# Side chains at the interface of a minibinder and a Rhodococcus ESX-1 secretion-associated protein

Target, the ESX-1 secretion-associated protein (possibly a single domain): MSLYVDPDELDRAAGVYTGAATDTADLVDTCPTSVDAGLATGPLTGMLAQIVTDLAGMVELLGGTGGLLTTTAQTYRDADDETAAALVRAWSE

Starting minibinder: MSLLGLFRRFLRRFVREVLFLVAAASSSSSSSSSSSSSEDDDAAEAAKELEKYEKKLEKYIEKDDVESAIEVFQEMIKEFPKLFKS

The two are predicted to dock like this:
């Protein structure tokens, strides 16, 4: 048994990933680069830097996944156009 | 498969790092027995919410419910800046 692919469902899913990527990028852009914590400033600033690096990676992952889903939806739609072109070619003989 | 695995790994690492940061911030606050109202409890409230979201996130990741996990993550990143009241 095979599952059909619905390009509109792929586009809707892409929106979820893209929305999350946008929110995460906004956080990365507004996150401070250091934390004033007295004696703990060094260690906490290092942890913050790691968190920001991880968030930047998350933006790429979420945005890339959203783009992949959009591209996949378009590829599926193009296959329907190829079927229509085949019918036209058969008719013109 | 690998994209979902990367997503789970990033989420788990992010949660662990955030909880560590929250714990470090909490240990630096003065210990006071019950004080009746304090308007500087925003960081403590944010820490409580983040721990709650962490439990939800781990649950959804284990179920492979990526949609719900992303929703929880989006809520967590709204709470995260509240830890940095400057």
């Amino acid at each position: 048994m095979s599952l059909y692919v619905d390009p509109d469902e792929l586009d809707r899913a892409a929106g979820v990933y893209t929305g999350a990527a946008t929110d995460t990028a906004d956080l990365v852009d507004t996150c401070p680069t250091s934390v004033d914590a007295g004696l703990a400033t060094g260690p906490l600033t290092g942890m913050l830097a790691q968190i920001v690096t991880d968030l930047a990676g998350m933006v790429e992952l979420l945005g890339g996944t959203g783009g992949l889903l959009t591209t996949t939806a378009q590829t599926y739609r193009d296959a329907d156009d190829e079927t229509a072109a085949a019918l036209v070619r058969a008719w013109s003989e | 498969m690998s994209l979902l695995g990367l997503f789970r790994r990033f989420l788990r690492r992010f949660v662990r790092e955030v909880l560590f940061l929250v714990a470090a911030a909490s240990s630096s606050s003065s210990s006071s027995s019950s004080s009746s109202s304090s308007e500087d409890d925003d960081a403590a409230e944010a820490a409580k919410e983040l721990e709650k979201y962490e439990k939800k996130l781990e649950k959804y990741i284990e179920k492979d419910d990526v949609e719900s996990a992303i929703e929880v993550f989006q809520e967590m990143i709204k709470e995260f800046p509240k830890l940095f009241k400057s």

The site is largely helical. A nonpolar stretch, including target Leu27, Leu44, Leu48, Ile51, Leu55 and Met58, is bordered by acidic Asp23 and Asp54. The binder meets it with helices 1 and 3. Every structure and binding outcome here is computed, not measured.

Each step starts from the running best and is compared with it. Substitutions are always the binder's.

## Step 1: p.Leu6Val + p.Phe10Leu

What happens when two nonpolar side chains in helix 1 shrink?

Prediction: affinity is lower. Binder Phe10 originally lies against target Gly57 and Met58, while Leu6 grazes target Leu61. The variant cannot be placed confidently, so its contacts offer no explanation. Neither substitution stays.

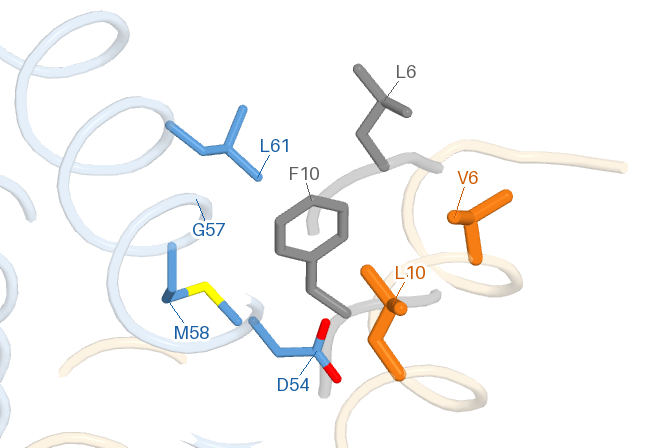
p.Phe10Leu + p.Leu6Val overlaid on the earlier pose near target Gly57, Met58 and Leu61, with old side chains gray, new ones orange and target residues blue. Only one of the repeated predictions is pictured each time, with dashes for its possible hydrogen bonds; the text counts only contacts that most of the models share.

## Step 2: p.Glu17Arg + p.Ser37Tyr

What follows from reversing a charge in helix 1 and enlarging a loop residue?

Prediction: affinity is about the same. Binder Glu17 sits near the like-charged target Asp54. Arginine makes a salt bridge there and hydrogen-bonds to the target Gln50 backbone, yet brings no evident net gain. Binder position 37 makes no lasting contact either way. The starting design remains.

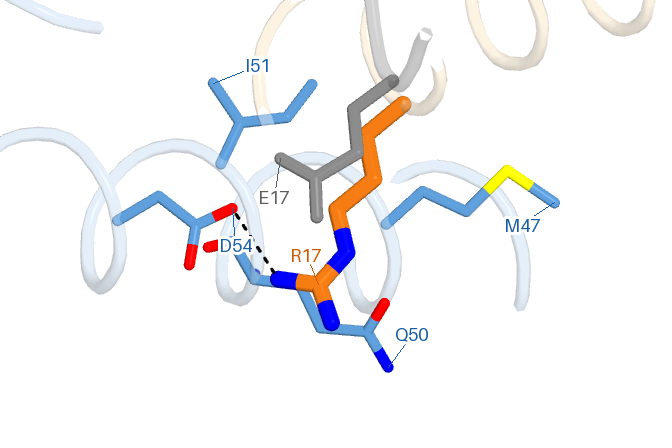
p.Glu17Arg beside target Gln50, Ile51 and Asp54.

## Step 3: p.Phe10Arg + p.Leu21Phe + p.Ser36Asp + p.Pro81Val

How do changes spread over helix 1, the loop and helix 3 combine?

Prediction: affinity is higher, and all four carry forward. Binder Phe21 keeps leucine's contacts with target Leu44 and Ile51 and adds Met47, plausibly covering more nonpolar surface. Binder Arg10 retains target Met58 and hydrogen-bonds to the Gly57 backbone. Binder Val81 only brushes target Leu27, where proline packed, and Asp36 has no steady partner. The credit cannot be divided.

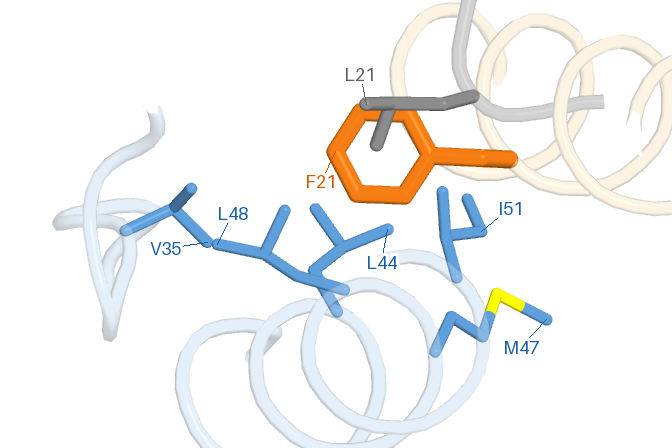
p.Leu21Phe among target Leu44, Met47 and Ile51.

## Step 4: p.Asp40Ser + p.Tyr60Leu

Does altering helix 2 matter?

Prediction: affinity is essentially unchanged. Neither position touches the target consistently, before or after. The running best stands.

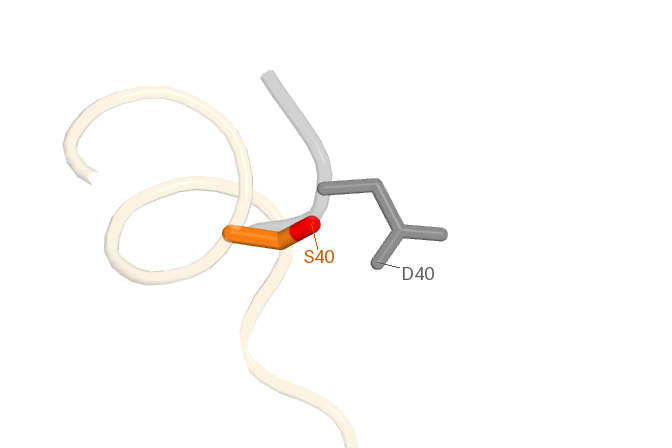
p.Asp40Ser, with the old binder overlaid on the new pose and no target residue near enough to draw.

## Step 5: p.Gln74Tyr + p.Phe80His

How does helix 3 fare with two different rings?

Prediction: affinity is far lower, and the pair is dropped. Binder Phe80 rests on target Cys31, Leu48 and Ile51, whereas the more polar histidine holds no steady contact. Binder Tyr74 lies against target Asp23 and Leu27 but lacks glutamine's hydrogen bonds to target Ala20 and Thr24. Losing the nonpolar packing is a likely contributor.

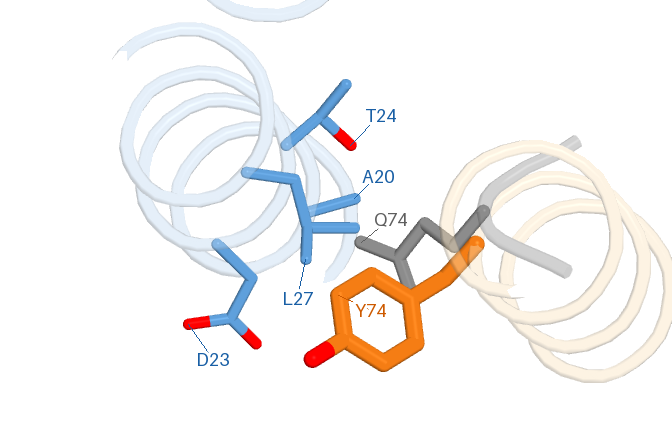
p.Gln74Tyr near target Ala20, Asp23, Thr24 and Leu27.

## Step 6: p.Leu6Gln + p.Ala24Val

What if helix 1 becomes more polar near its start and bulkier near its end?

Prediction: affinity is higher. Binder Val24 reaches target Leu44 as well as Met47, which alanine already touches, and binder Phe21 gains target Val35. This fuller packing may outweigh the looser contact of binder Gln6 with target Leu61. Both substitutions join the running best.

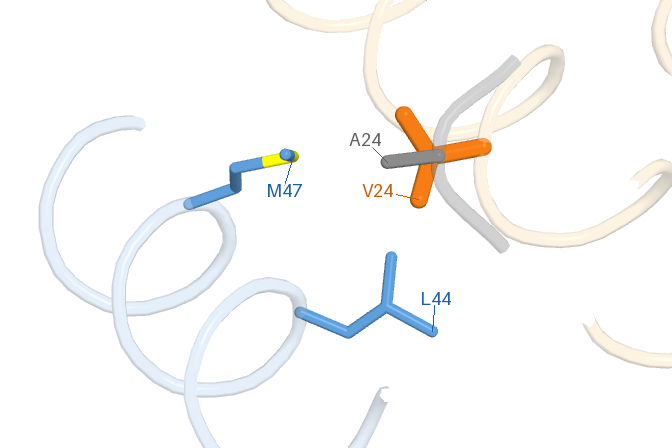
p.Ala24Val beside target Leu44 and Met47.

## Step 7: p.Val24Ser + p.Phe84Ile

What comes of smaller side chains late in helices 1 and 3?

Prediction: affinity is lower, so neither is kept. Binder Ser24 holds target Met47 but loses Leu44, consistent with that patch preferring a larger nonpolar group. Binder Ile84 keeps phenylalanine's partners, target Pro32 and Leu48, though with less surface to offer.

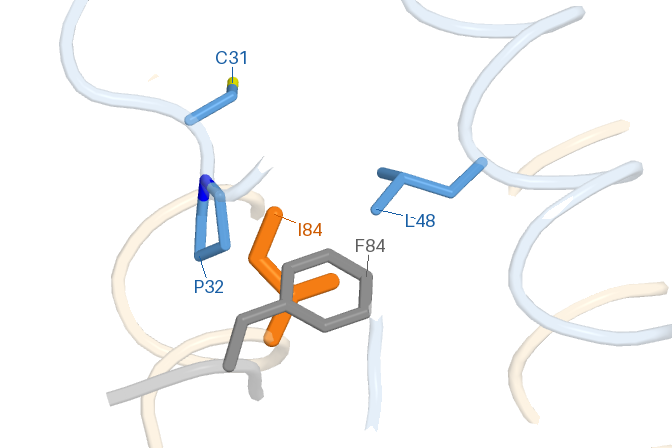
p.Phe84Ile near target Pro32 and Leu48, with the old binder overlaid on the new pose.

## Step 8: p.Arg10Trp + p.Glu67Asp

How does a large ring in helix 1 work with a shorter acid in helix 3?

Prediction: affinity is lower. Binder Arg10 by now contacts only target Met58, and tryptophan adds Asp54 and Gly57. Binder Asp67, however, scarcely reaches target Val16, where glutamate packs. Lost reach, or lost positive charge near target Asp54, could be responsible. Both are discarded.

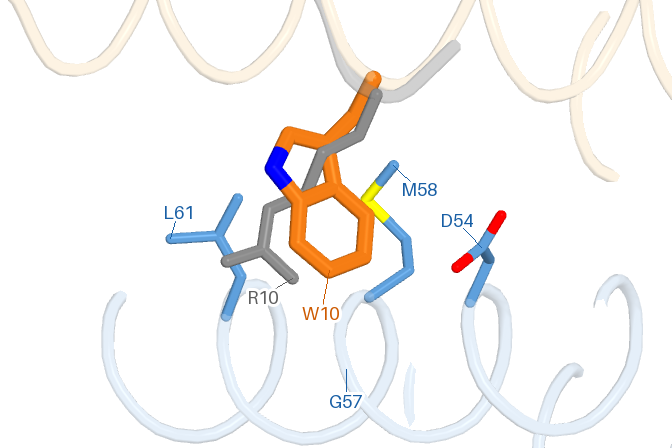
p.Arg10Trp near target Asp54, Gly57 and Met58.

## Step 9: p.Leu11Phe + p.Phe84Lys

What if helix 1 gains a ring while helix 3 trades one for a charge?

Prediction: affinity is much lower, and the running best stays. Binder Phe11 meets target Met58 just as leucine does. Binder Lys84 keeps target Pro32 but exchanges Leu48 for Val35. A charged group probably suits this nonpolar patch poorly.

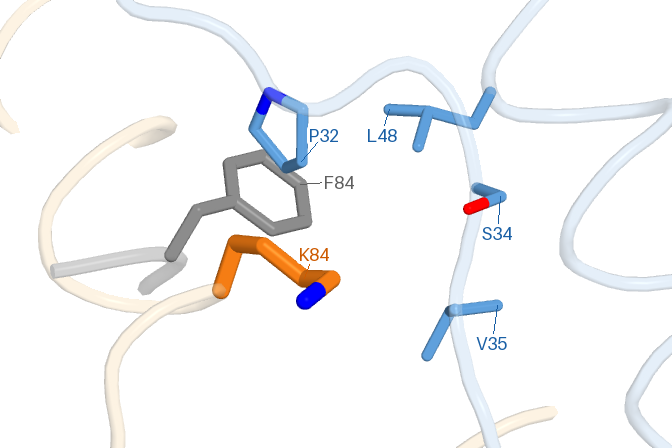
p.Phe84Lys near target Pro32, Val35 and Leu48.

## Step 10: p.Leu3Phe + p.Gln6Leu + p.Ile70Thr + p.Phe84Tyr

What does a more nonpolar helix 1 do alongside two new hydroxyls in helix 3?

Prediction: affinity is lower. Binder Phe3 spreads from target Thr65 onto Tyr17, Leu61 and Leu62, and binder Leu6 settles on target Leu61. But binder Thr70 leaves target Tyr17 and Leu62 for Ala20, while binder Tyr84 loses target Leu48 and hydrogen-bonds to the Ser34 backbone. The helix 3 losses may dominate. All four are set aside.

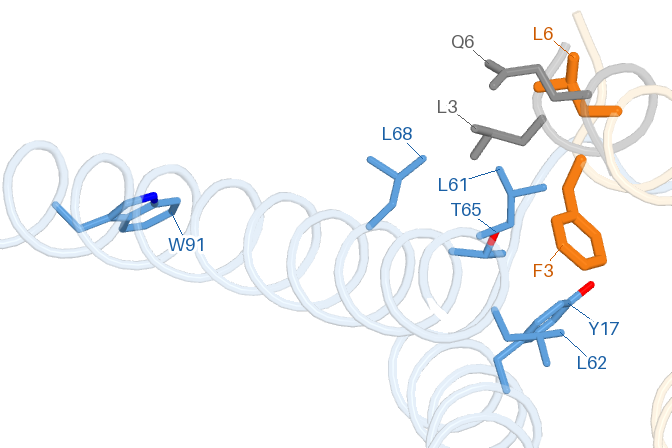
p.Leu3Phe + p.Gln6Leu near target Tyr17, Leu61, Leu62 and Thr65.

## Step 11: p.Phe20Asp + p.Gln74Leu

What happens when helix 1 gains an acid and helix 3 loses an amide?

Prediction: affinity is higher, and both are retained. Binder Leu74 packs against target Ala20 and Asp23, giving up glutamine's hydrogen bonds, and binder Ile77 gains target Thr24. Binder Asp20 hardly meets target Met47, on which phenylalanine rested. Closer packing along helix 3 may compensate.

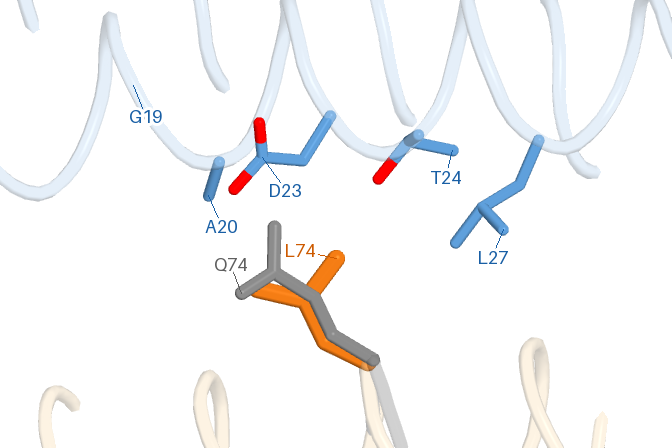
p.Gln74Leu beside target Ala20, Asp23 and Thr24.

## Step 12: p.Phe73Tyr + p.Ile77Asn

How does the middle of helix 3 respond to polar groups?

Prediction: affinity is lower. Binder Tyr73 keeps target Leu55 and Met58 and replaces packing on Thr24 with a hydrogen bond. Binder Asn77 holds target Leu27 but loses isoleucine's contacts with Thr24 and Leu55. The new bond apparently cannot repay the lost packing, and the pair is dropped.

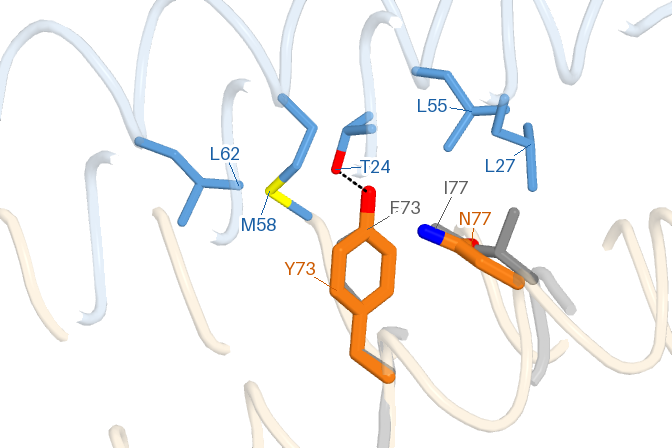
p.Phe73Tyr + p.Ile77Asn near target Thr24, Leu27, Leu55 and Met58.

## Step 13: p.Glu17Leu + p.Leu74Arg

What if helix 1 sheds a negative charge and helix 3 gains a positive one?

Prediction: affinity is far lower. Binder Leu17 removes the like-charge pairing with target Asp54 and packs against Gln50, Ile51 and Asp54. Binder Arg74 keeps leucine's partners and adds a salt bridge to target Asp23. These seemingly favorable contacts do not explain the result. Neither substitution stays.

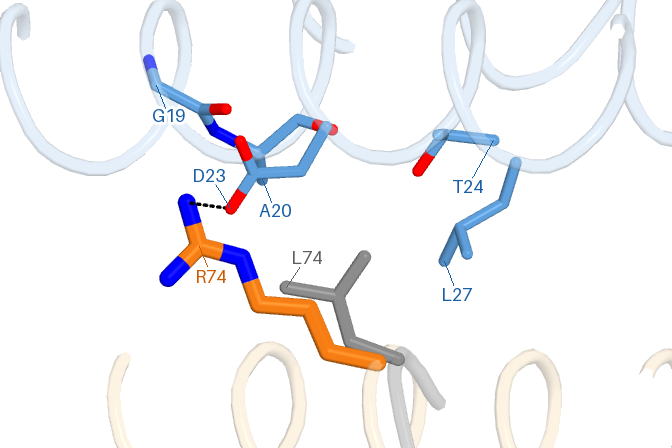
p.Leu74Arg beside target Ala20 and Asp23.

## Step 14: p.Ile77Met + p.Phe80Tyr

What about two fairly conservative exchanges in helix 3?

Prediction: affinity is much lower, leaving the running best in place. Binder Met77 keeps isoleucine's partners, while binder Tyr80 holds target Ile51 but exchanges Leu48 for Cys31. As with histidine, a more polar ring may fit badly here, though methionine's flexibility could also cost.

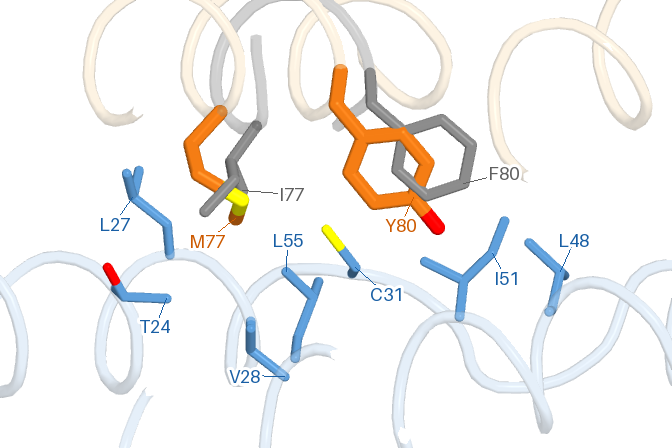
p.Ile77Met + p.Phe80Tyr near target Leu27, Cys31, Leu48 and Ile51.

## Step 15: p.Arg10Lys + p.Glu67Thr

What if helix 1 changes its basic group while helix 3 loses an acid?

Prediction: affinity is lower. Binder Lys10 keeps target Met58 and adds Leu61. Binder Thr67 loses glutamate's salt bridge to target Arg12 and most of its contact with Val16. As with aspartate, the side chain may be too short. Both are discarded.

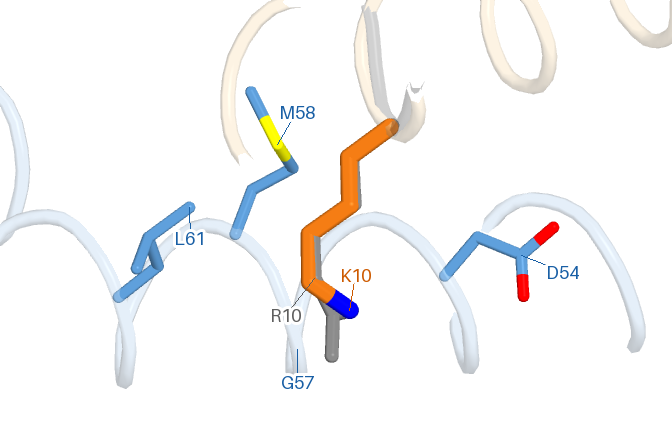
p.Arg10Lys near target Met58 and Leu61.

## Step 16: p.Phe7Thr + p.Ser37Tyr

What follows when helix 1 loses a ring and the loop gains one?

Prediction: affinity is higher, and both carry forward. Binder Phe7 covers target Met58, Leu61 and Leu62, whereas threonine only skims the leucines. Meanwhile binder Leu3 gains target Thr65 and Leu68, and binder Gln6 gains target Leu61. Removing bulk may let the start of the helix settle closer. Binder Tyr37 has no steady contact, although an indirect effect remains possible.

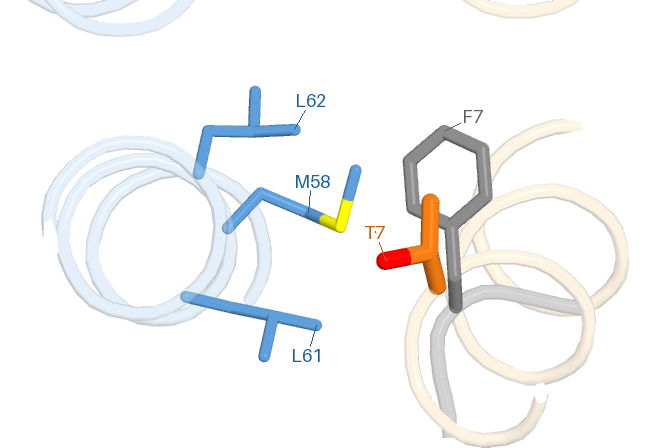
p.Phe7Thr near target Met58, Leu61 and Leu62.

## The resulting design

The design from step 16 is the overall best, with a confidently modelled interface and far higher predicted affinity than the start.

Final sequence: MSLLGQTRRRLRRFVREVLDFVAVASSSSSSSSSSDYSEDDDAAEAAKELEKYEKKLEKYIEKDDVESAIEVFLEMIKEFVKLFKS

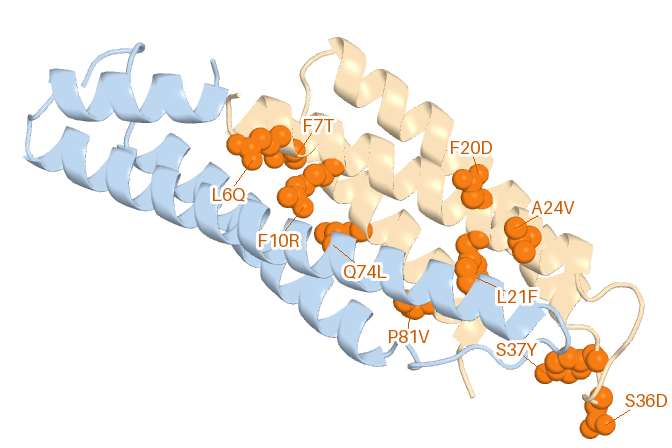
The whole final complex, with the target pale blue, the binder pale orange and side chains that differ from the start as orange spheres.

## What this target wants

The predictions favor nonpolar packing from both helices, although the substitutions come in groups, so individual preferences are inferences.

In helix 1, binder Leu11 and Phe14 cover target Met58, Ile51 and Leu55, while Phe21 and Val24 supply bulk around target Leu44. Binder Leu3 and Leu4 pack against target Trp91 and form backbone hydrogen bonds with it. Arginine is favored at binder position 10, and a small residue suffices at 7.

In helix 3, the predictions favor nonpolar binder Ile70, Phe73, Leu74 and Ile77, with phenylalanines at 80 and 84 against target Leu48. Binder Glu67 supplies a long acidic side chain for target Arg12.

They disfavor polar or charged replacements along this nonpolar face, even tyrosine for phenylalanine, and shorter residues at binder position 67. Variants adding salt bridges to target Asp23 or Asp54 show no predicted gain.